# Fitting a nanobody to an acidic, partly hydrophobic surface

How can a binder cover exposed hydrophobic side chains when carboxylates lie all around them? Burying nonpolar surface is generally favorable, but taking water away from a charged group is costly unless a partner replaces it. This is the problem posed by a largely helical site on the iron-sulfur cluster assembly protein from unclassified Candidatus Peregrinibacteria.

Target sequence: MSVYREDIIDLYKNPLNQREIQTPDIAHSGANVLCGDRVRIYLKLADNDDGKIVADASFNGEGCAISIAAASLLTEEIKGMKLEDVLGMNTESMLGILGLTLGPARIKCGVLCLETVQEGIRKVK

Starting nanobody: QVQLVESGGGLVQAGGSLRLSCAASGYSILIYSLGWYRQAPGKERELVAGIRASNGNTYYADSVKGRFTISRDNAKNTVYLQMNSLKPEDTAVYYCAAENIRTKRYDYWGQGTQVTVSS

In silico complex, binder last:
């Protein structure tokens, strides 16, 4: 029906960054009981003078096309970002990346990956 | 398929201004960035300015910093290049291009629009 469906299905079938990072600095799993989606996020960090940045990001996951497309796009988006900037992202950031307006039932599918990344970062501090 | 159509080129005197437009159709979340390249006769095509599709972050070649501004209107799927304080060395064909998120290369190109800056 909508233009985003073809792009979302392409990312669902051919995800970006769907792989495990060996020896990650952060590995964290999240799940959404409402839609049954599961995701595991892997981050590799690097130091610079201003603090830690995301040097590489990846995921594995199971779920609907929106959750997989979101994880693909988010892991690409956060490469090179400072950790505090990743923590500053919100639902509007994620919906902007997806190019979608989602109803309340589907918003959780779109943000699971972001919440999982942010929780993983907070566990390390 | 991504299609890009430039407009707004023309003849302008040095010190003047022009605004280029790039209308994108077939736009996709698989586009990493949109940008402007230019090519003067006998020279290689060079990057002028780009804008990240997801967040609007911009970047510029050193030769145009402070004079050119890239922006976008998501509702119209249009990217703009505002060119101020134009110099004869800005004379070129200006191309709109889109960067493929999978290849990280500018794989999609418009036909180009001529900008001529007279002294």
């Amino acid at each position: 029906m909508s233009v985003y469906r073809e792009d979302i299905i392409d990312l669902y079938k051919n995800p970006l960054n769907q792989r495990e990072i060996q020896t990650p600095d952060i590995a964290h799993s999240g799940a959404n009981v409402l839609c049954g989606d599961r995701v595991r996020i892997y981050l590799k960090l690097a130091d610079n003078d201003d603090g830690k940045i995301v040097a590489d990001a990846s995921f594995n996951g199971e779920g609907c096309a929106i959750s997989i497309a979101a994880a693909s796009l988010l892991t690409e988006e956060i490469k090179g970002m400072k950790l505090e900037d990743v923590l500053g992202m919100n639902t509007e950031s994620m919906l902007g990346i997806l190019g979608l307006t989602l109803g309340p039932a589907r918003i959780k599918c779109g943000v699971l990956c972001l919440e999982t990344v942010q929780e993983g970062i907070r566990k390390v501090k | 398929q991504v299609q890009l159509v430039e407009s707004g080129g023309g003849l302008v005197q040095a010190g003047g201004s022009l605004r280029l437009s790039c209308a994108a159709s077939g736009y996709s979340i698989l586009i990493y960035s949109l940008g402007w390249y230019r090519q003067a006769p006998g020279k290689e095509r060079e990057l002028v300015a780009g804008i990240r599709a997801s967040n609007g972050n911009t970047y510029y070649a050193d030769s145009v910093k402070g004079r050119f501004t890239i922006s976008r209107d998501n509702a119209k799927n249009t990217v703009y290049l505002q060119m101020n304080s134009l110099k004869p060395e800005d004379t070129a064909v200006y191309y709109c291009a889109a960067e493929n998120i999978r290849t990280k290369r500018y794989d999609y190109w418009g036909q180009g629009t001529q900008v001529t800056v007279s002294s």

Every structure and outcome here comes from computation, not measurement. Numbering is sequential along each chain, without an antibody scheme, and residues belong to the binder unless marked as the target's. Each step modifies the incumbent, the best design so far, and is compared with it.

## Step 1: Tyr32 to Phe, Ile101 to Val, Arg102 to Asp

Problem: Would these replacements hurt binding?

Solution: Yes, they are predicted to hurt badly, and no reliable pose emerges. In CDR3, Arg102 normally forms a salt bridge with target Asp10 and a hydrogen bond to the backbone of target Asn14. Aspartate plausibly turns attraction into repulsion, though the other replacements may contribute.

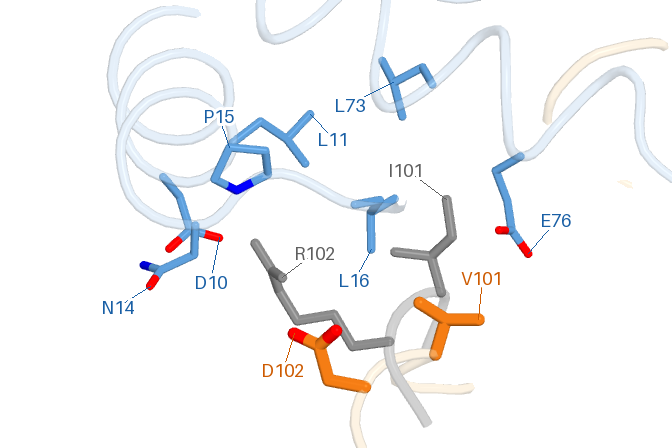
Arg102 to Asp and Ile101 to Val, overlaid on the incumbent's pose, with old side chains gray, new ones orange and target residues, including Asp10 and Leu16, blue. Here and below, any dashes link polar atoms that lie close in one sampled model; the text goes by what most predictions agree on, which may be fewer bonds.

## Step 2: Ile29 to Met, Arg102 to Asn

Problem: What does this pair do to affinity?

Solution: It sharply reduces predicted affinity, leaving the pose uncertain. In CDR1, the incumbent's Ile29 nestles against target Ile8, Leu11 and Leu73. Methionine is similarly nonpolar, whereas asparagine cannot reproduce Arg102's salt bridge, making that loss the likelier cause.

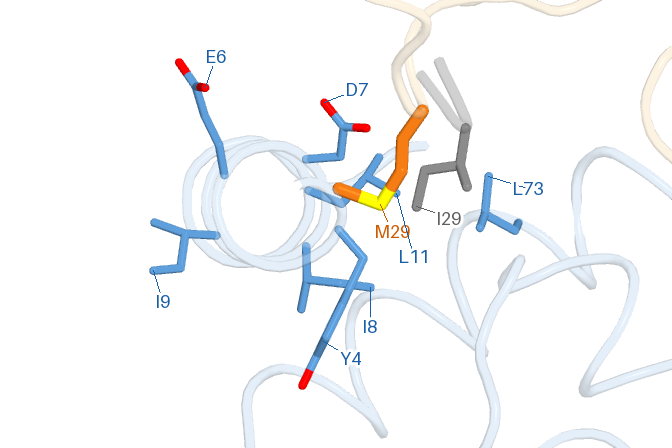
Ile29 to Met, overlaid on the incumbent's pose near target Ile8, Leu11 and Leu73.

## Step 3: Arg52 to Lys, Ser54 to Lys, Lys104 to Asn

Problem: Suppose these were introduced. What would happen to binding?

Solution: It is expected to weaken greatly. Arg52 and Ser54 in CDR2 normally engage target Glu77, while Lys104 pairs with target Glu76. The variant cannot be placed reliably, but its unchanged net charge suggests that the placement of charges matters.

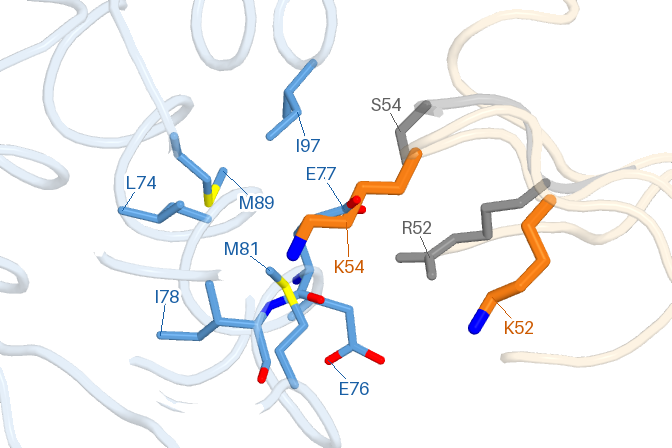
Ser54 to Lys and Arg52 to Lys, overlaid on the incumbent's pose near target Glu77.

## Step 4: Ser28 to Phe, Ile101 to Val, Lys104 to Tyr

Problem: How does this variant compare with the incumbent?

Solution: Its predicted binding falls far short, with no dependable pose. Ser28's hydrogen bond to target Asp7, Ile101's contact with target Leu16 and Lys104's salt bridge are all at stake, so the cause is unresolved.

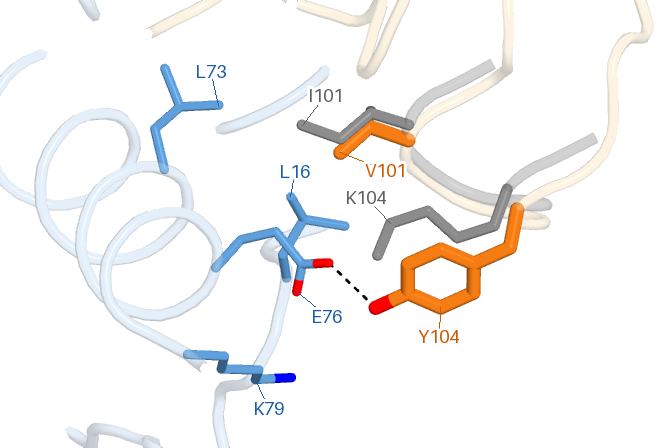
Ile101 to Val and Lys104 to Tyr, near target Leu16 and Glu76.

## Step 5: Leu30 to Phe, Tyr32 to Phe, Arg52 to Phe

Problem: Up, down or flat: where does binding go?

Solution: Far down, in the prediction, and the pose is unclear. Phenylalanine cannot replace Arg52's salt bridge to target Glu77, and may crowd target Asp10 and Leu11 where Leu30 rests.

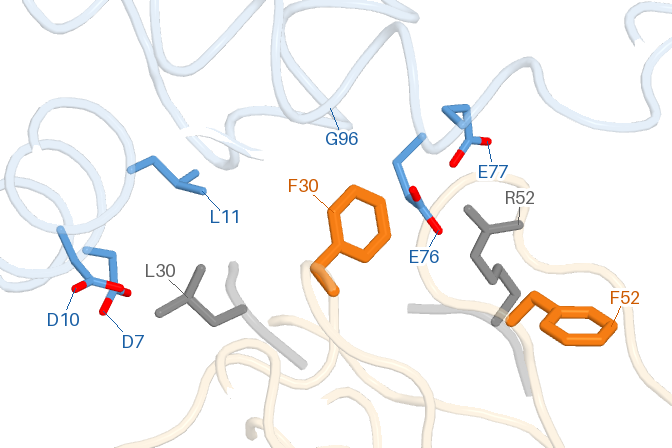
Leu30 to Phe and Arg52 to Phe, overlaid on the incumbent's pose near target Leu11 and Glu77.

## Step 6: Tyr32 to Ser, Arg52 to Ser, Ser54 to Tyr

Problem: Should this combination be avoided?

Solution: Yes, modelled binding drops steeply. Tyr54 lies against target Glu77, but neither new serine makes a lasting contact, and Ser28 loses its hydrogen bond. Aromatic packing apparently cannot repay the lost polar interactions.

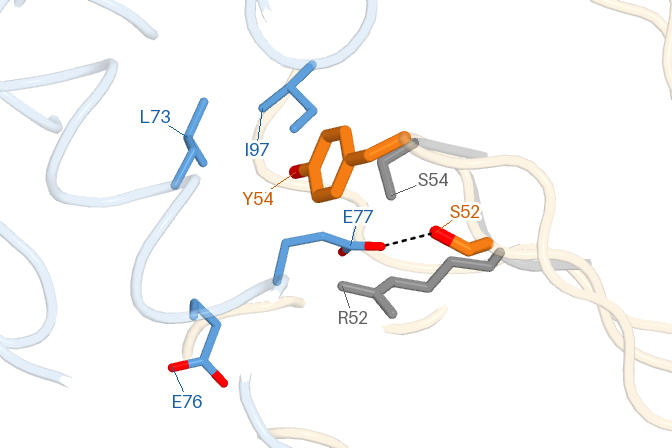
Ser54 to Tyr and Arg52 to Ser, near target Glu77.

## Step 7: Leu30 to Tyr, Arg52 to Gln, Ile101 to Leu

Problem: Would these changes loosen the binder's hold?

Solution: Yes, a large loss is predicted, without a trustworthy pose. Neutral glutamine forfeits the salt bridge to target Glu77, and tyrosine may be too bulky beside target Leu11. The separate effect of Leu101 is unknown.

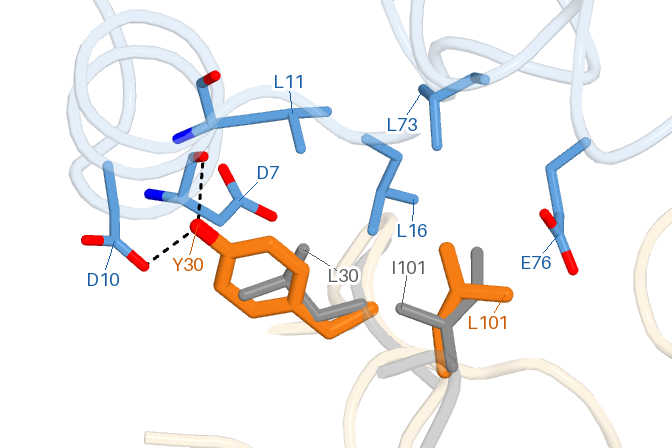
Leu30 to Tyr and Ile101 to Leu, near target Leu11 and Leu16.

## Step 8: Tyr32 to Glu, Ser33 to Ala, Arg105 to Glu

Problem: What do these replacements do to affinity?

Solution: They greatly reduce computed affinity. Tyr32 only grazes target Glu76, but Glu32 brings a negative charge close to it, probably causing repulsion. Asn55 also loses its hydrogen bond to target Glu77. Positions 33 and 105 make no persistent contact before or after.

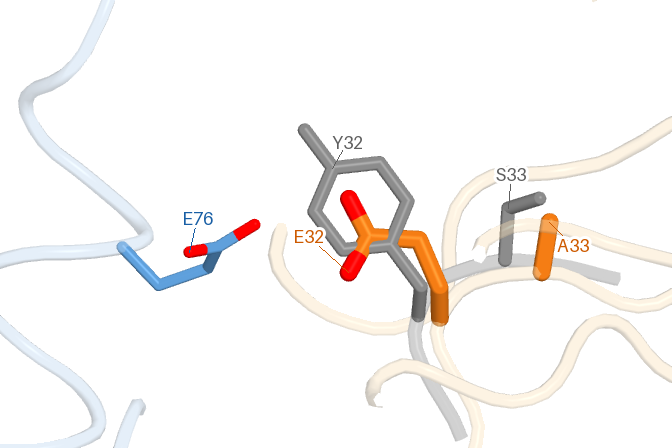
Tyr32 to Glu and Ser33 to Ala, with target Glu76.

## Step 9: Ile29 to Met, Tyr32 to Trp, Ser54 to Arg

Problem: Suppose the binder carried these three. How would binding respond?

Solution: It is predicted to improve, and this variant becomes the incumbent. Met29 keeps isoleucine's contacts and also reaches target Leu98 and Leu100. Trp32 rests against target Glu76. Arg54 exchanges serine's hydrogen bond to target Glu77 for one to the backbone of target Ile97, and lies along target Leu73, Glu77 and Ile97.

Tyr27 gains a hydrogen bond to target Glu6, while Ser28 and Asn55 each lose one. The larger side chains seem to cover the site more fully, though none can be credited alone.

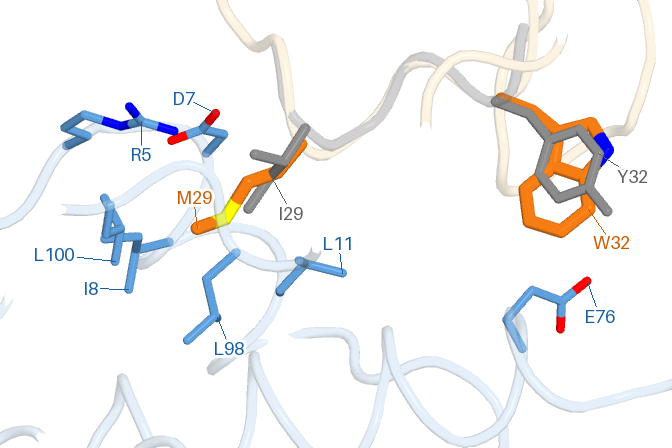
Ile29 to Met and Tyr32 to Trp, near target Glu76, Leu98 and Leu100.

## Step 10: Tyr27 to Gln, Met29 to Leu, Leu30 to Val

Problem: How does this design measure up to the incumbent?

Solution: It falls short in predicted affinity. Gln27 loses target Glu6, Leu29 misses target Ile8, Leu98 and Leu100, and Val30 leaves target Leu11. Shorter reach is a plausible common cause.

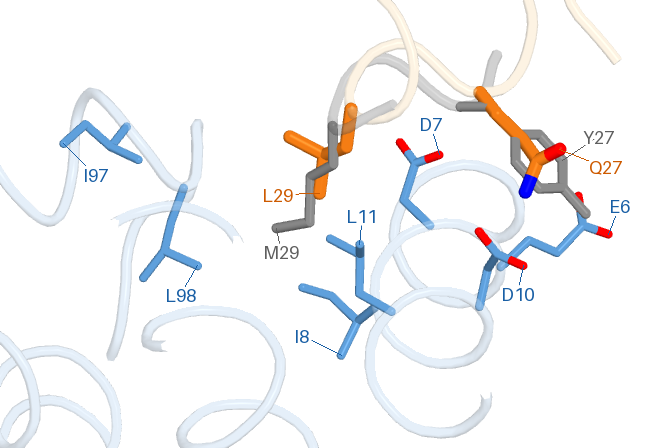
Met29 to Leu and Tyr27 to Gln, near target Glu6, Ile8 and Leu98.

## Step 11: Tyr27 to Phe, Asn55 to His, Arg102 to Gln

Problem: Is binding up, down or flat?

Solution: Predicted binding is far down, with no credible pose. Phenylalanine lacks tyrosine's hydroxyl for target Glu6, and glutamine lacks arginine's charge for target Asp10. Those losses probably outweigh changing Asn55, which merely brushes target Glu77.

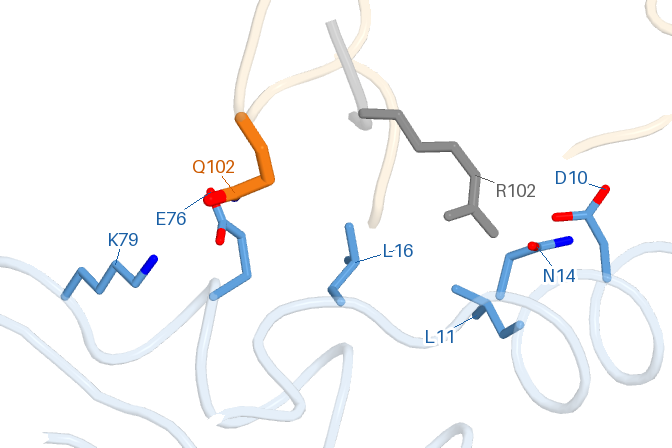
Arg102 to Gln, overlaid on the incumbent's pose near target Asp10 and Asn14.

## Step 12: Tyr27 to Phe, Leu30 to Pro, Asn55 to Asp

Problem: Is this a set to avoid?

Solution: Yes, computed binding drops heavily. The binder shifts, Phe27 moves to target Val3, and Ser28 and Met29 lose their backbone hydrogen bonds to target Asp7. Pro30 still touches target Leu11 but may distort the loop, while Asp55 probably repels target Glu77.

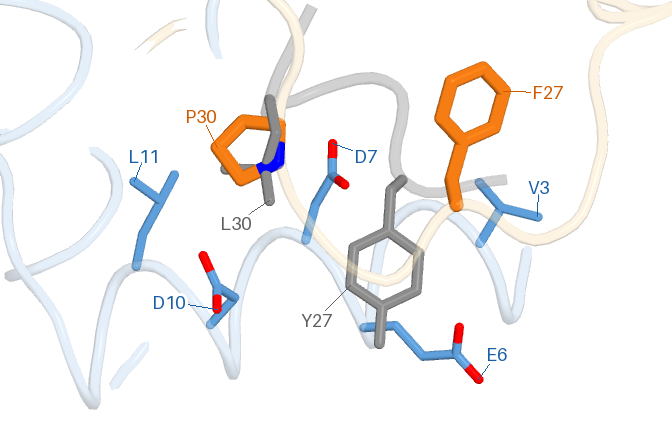
Leu30 to Pro and Tyr27 to Phe, near target Val3, Asp7 and Leu11.

## Step 13: Tyr27 to His, Met29 to Tyr, Trp32 to Lys

Problem: Would this trio harm binding?

Solution: Yes, severely, according to the prediction. Lys32 gains a salt bridge with target Glu76, and Tyr29 a hydrogen bond to target Asp10. However, methionine's hydrophobic contacts vanish and His27 scarcely reaches target Glu6. New polar pairs apparently cannot offset those losses.

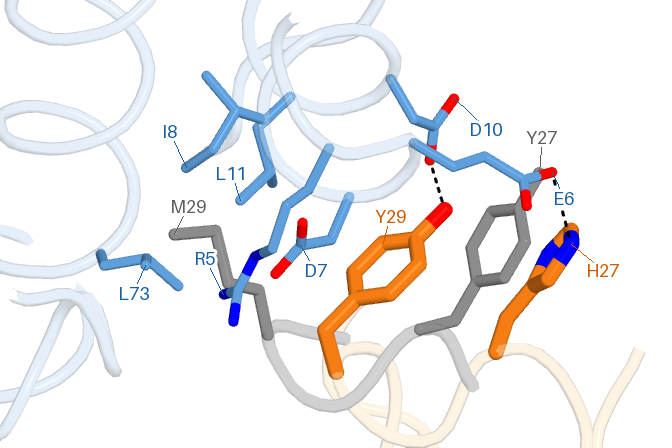
Met29 to Tyr and Tyr27 to His, near target Glu6, Asp10 and Leu11.

## Step 14: Met29 to Arg, Leu30 to Ile

Problem: What happens to affinity with this pair?

Solution: Modelled affinity falls sharply. Arg29 hydrogen-bonds to the backbone of target Leu98 but abandons methionine's nonpolar packing, and Ile30 loses target Leu11. Even on an acidic surface, this hydrophobic patch seems a poor home for positive charge.

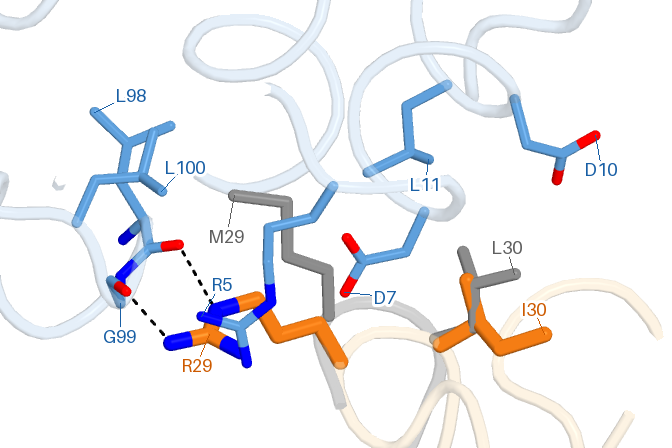
Met29 to Arg and Leu30 to Ile, near target Asp7, Leu11 and Leu98.

## Step 15: Ser28 to Ile, Ile101 to Leu

Problem: Suppose both replacements were made. What would binding do?

Solution: It is expected to improve, and both pass into the new incumbent. Ile28 keeps the backbone hydrogen bond to target Asp7, which needs no serine hydroxyl. Leu101 retains target Leu16 but loses target Glu76. These contacts do not explain the gain.

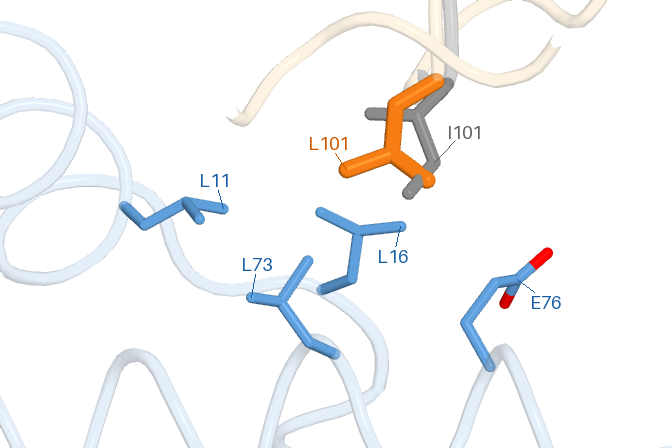
Ile101 to Leu, near target Leu16 and Glu76.

## Step 16: Tyr27 to Asn, Asn55 to Lys

Problem: How does this variant's affinity compare with the incumbent's?

Solution: It is predicted to fall far short. Lys55 bonds to the backbone of target Glu77, and Arg54 gains a salt bridge to that residue. Yet Asn27 loses target Glu6 and Asp10, and Ile28's backbone bond disappears, suggesting that the CDR1 contacts matter more.

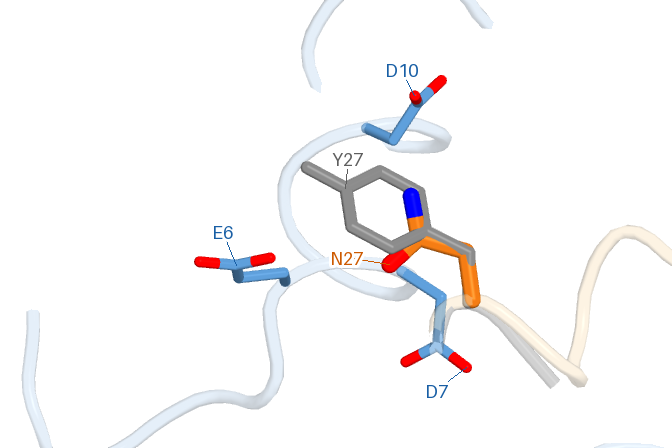
Tyr27 to Asn, near target Glu6, Asp7 and Asp10.

## Step 17: Ile28 to Gln, Met29 to His, Arg52 to His

Problem: Does binding go up, go down or stay flat?

Solution: Computed binding goes far down. The binder repositions, His29 meets acidic residues in place of the hydrophobic patch, and Tyr27 loses target Glu6. His52 offers target Glu77 a hydrogen bond, probably a poor substitute for a salt bridge.

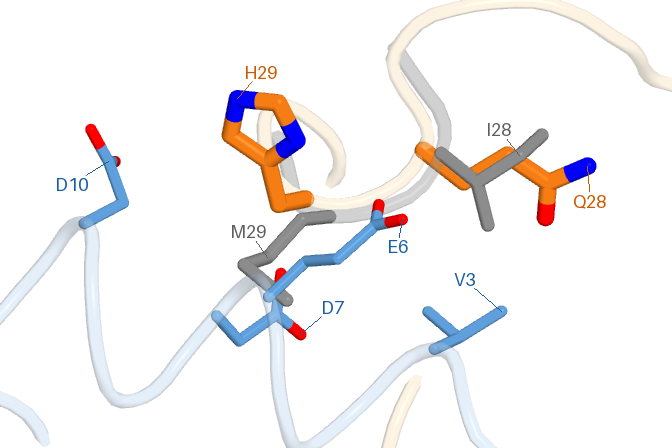
Met29 to His and Ile28 to Gln near target Val3 and Asp7, with the incumbent overlaid on the new pose.

## Step 18: Leu30 to Asn, Arg54 to Met, Leu101 to Met

Problem: Should these replacements be avoided?

Solution: Together, yes: predicted binding drops greatly, and the pose is unresolved. Polar asparagine may suit target Leu11 poorly, and methionine cannot donate arginine's hydrogen bond to target Ile97. Met101's effect beside target Leu16 is unknown.

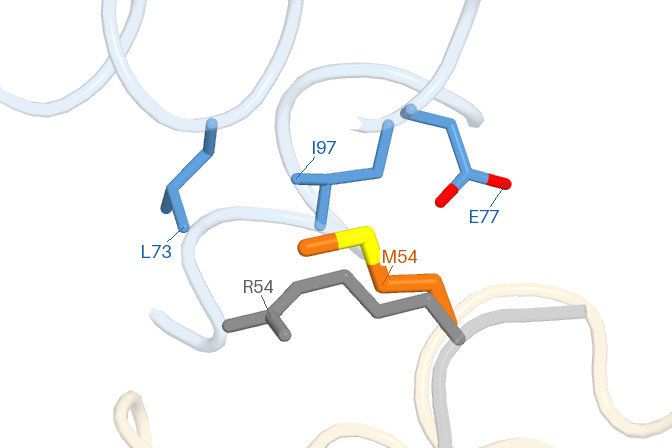
Arg54 to Met, near target Leu73, Glu77 and Ile97.

## What this target wants

The best design combines steps 9 and 15: Ser28 to Ile, Ile29 to Met, Tyr32 to Trp, Ser54 to Arg and Ile101 to Leu. Its interface is confidently modelled, and it is predicted to bind far better than the starting nanobody.

Final sequence: QVQLVESGGGLVQAGGSLRLSCAASGYIMLIWSLGWYRQAPGKERELVAGIRARNGNTYYADSVKGRFTISRDNAKNTVYLQMNSLKPEDTAVYYCAAENLRTKRYDYWGQGTQVTVSS

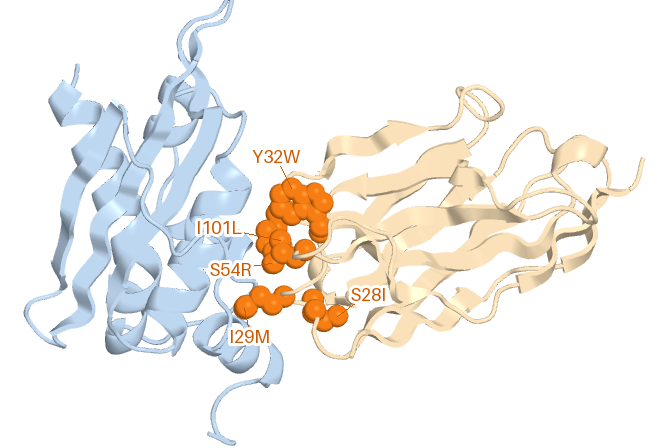
The final complex, with the target pale blue, the binder pale orange and side chains that differ from the start as orange spheres.

In CDR1, the predictions favor a long, flexible, nonpolar side chain at 29, reaching target Ile8, Leu11, Leu73, Leu98 and Leu100. Around it, Tyr27 hydrogen-bonds to target Glu6, the backbone at 28 and 29 holds target Asp7, Leu30 covers target Leu11, and Trp32 lies against target Glu76.

Elsewhere they favor well-placed positive charges: Arg52 for target Glu77, Arg102 for target Asp10 and Lys104 for target Glu76. Arg54 supplies a long hydrogen-bond donor for the backbone of target Ile97, and Leu101 a nonpolar partner for target Leu16.

They disfavor removing those salt bridges, placing acids beside the target's glutamates, shrinking Tyr27, or putting polar side chains at 29. Because every step combines replacements, these preferences for individual positions remain inferences.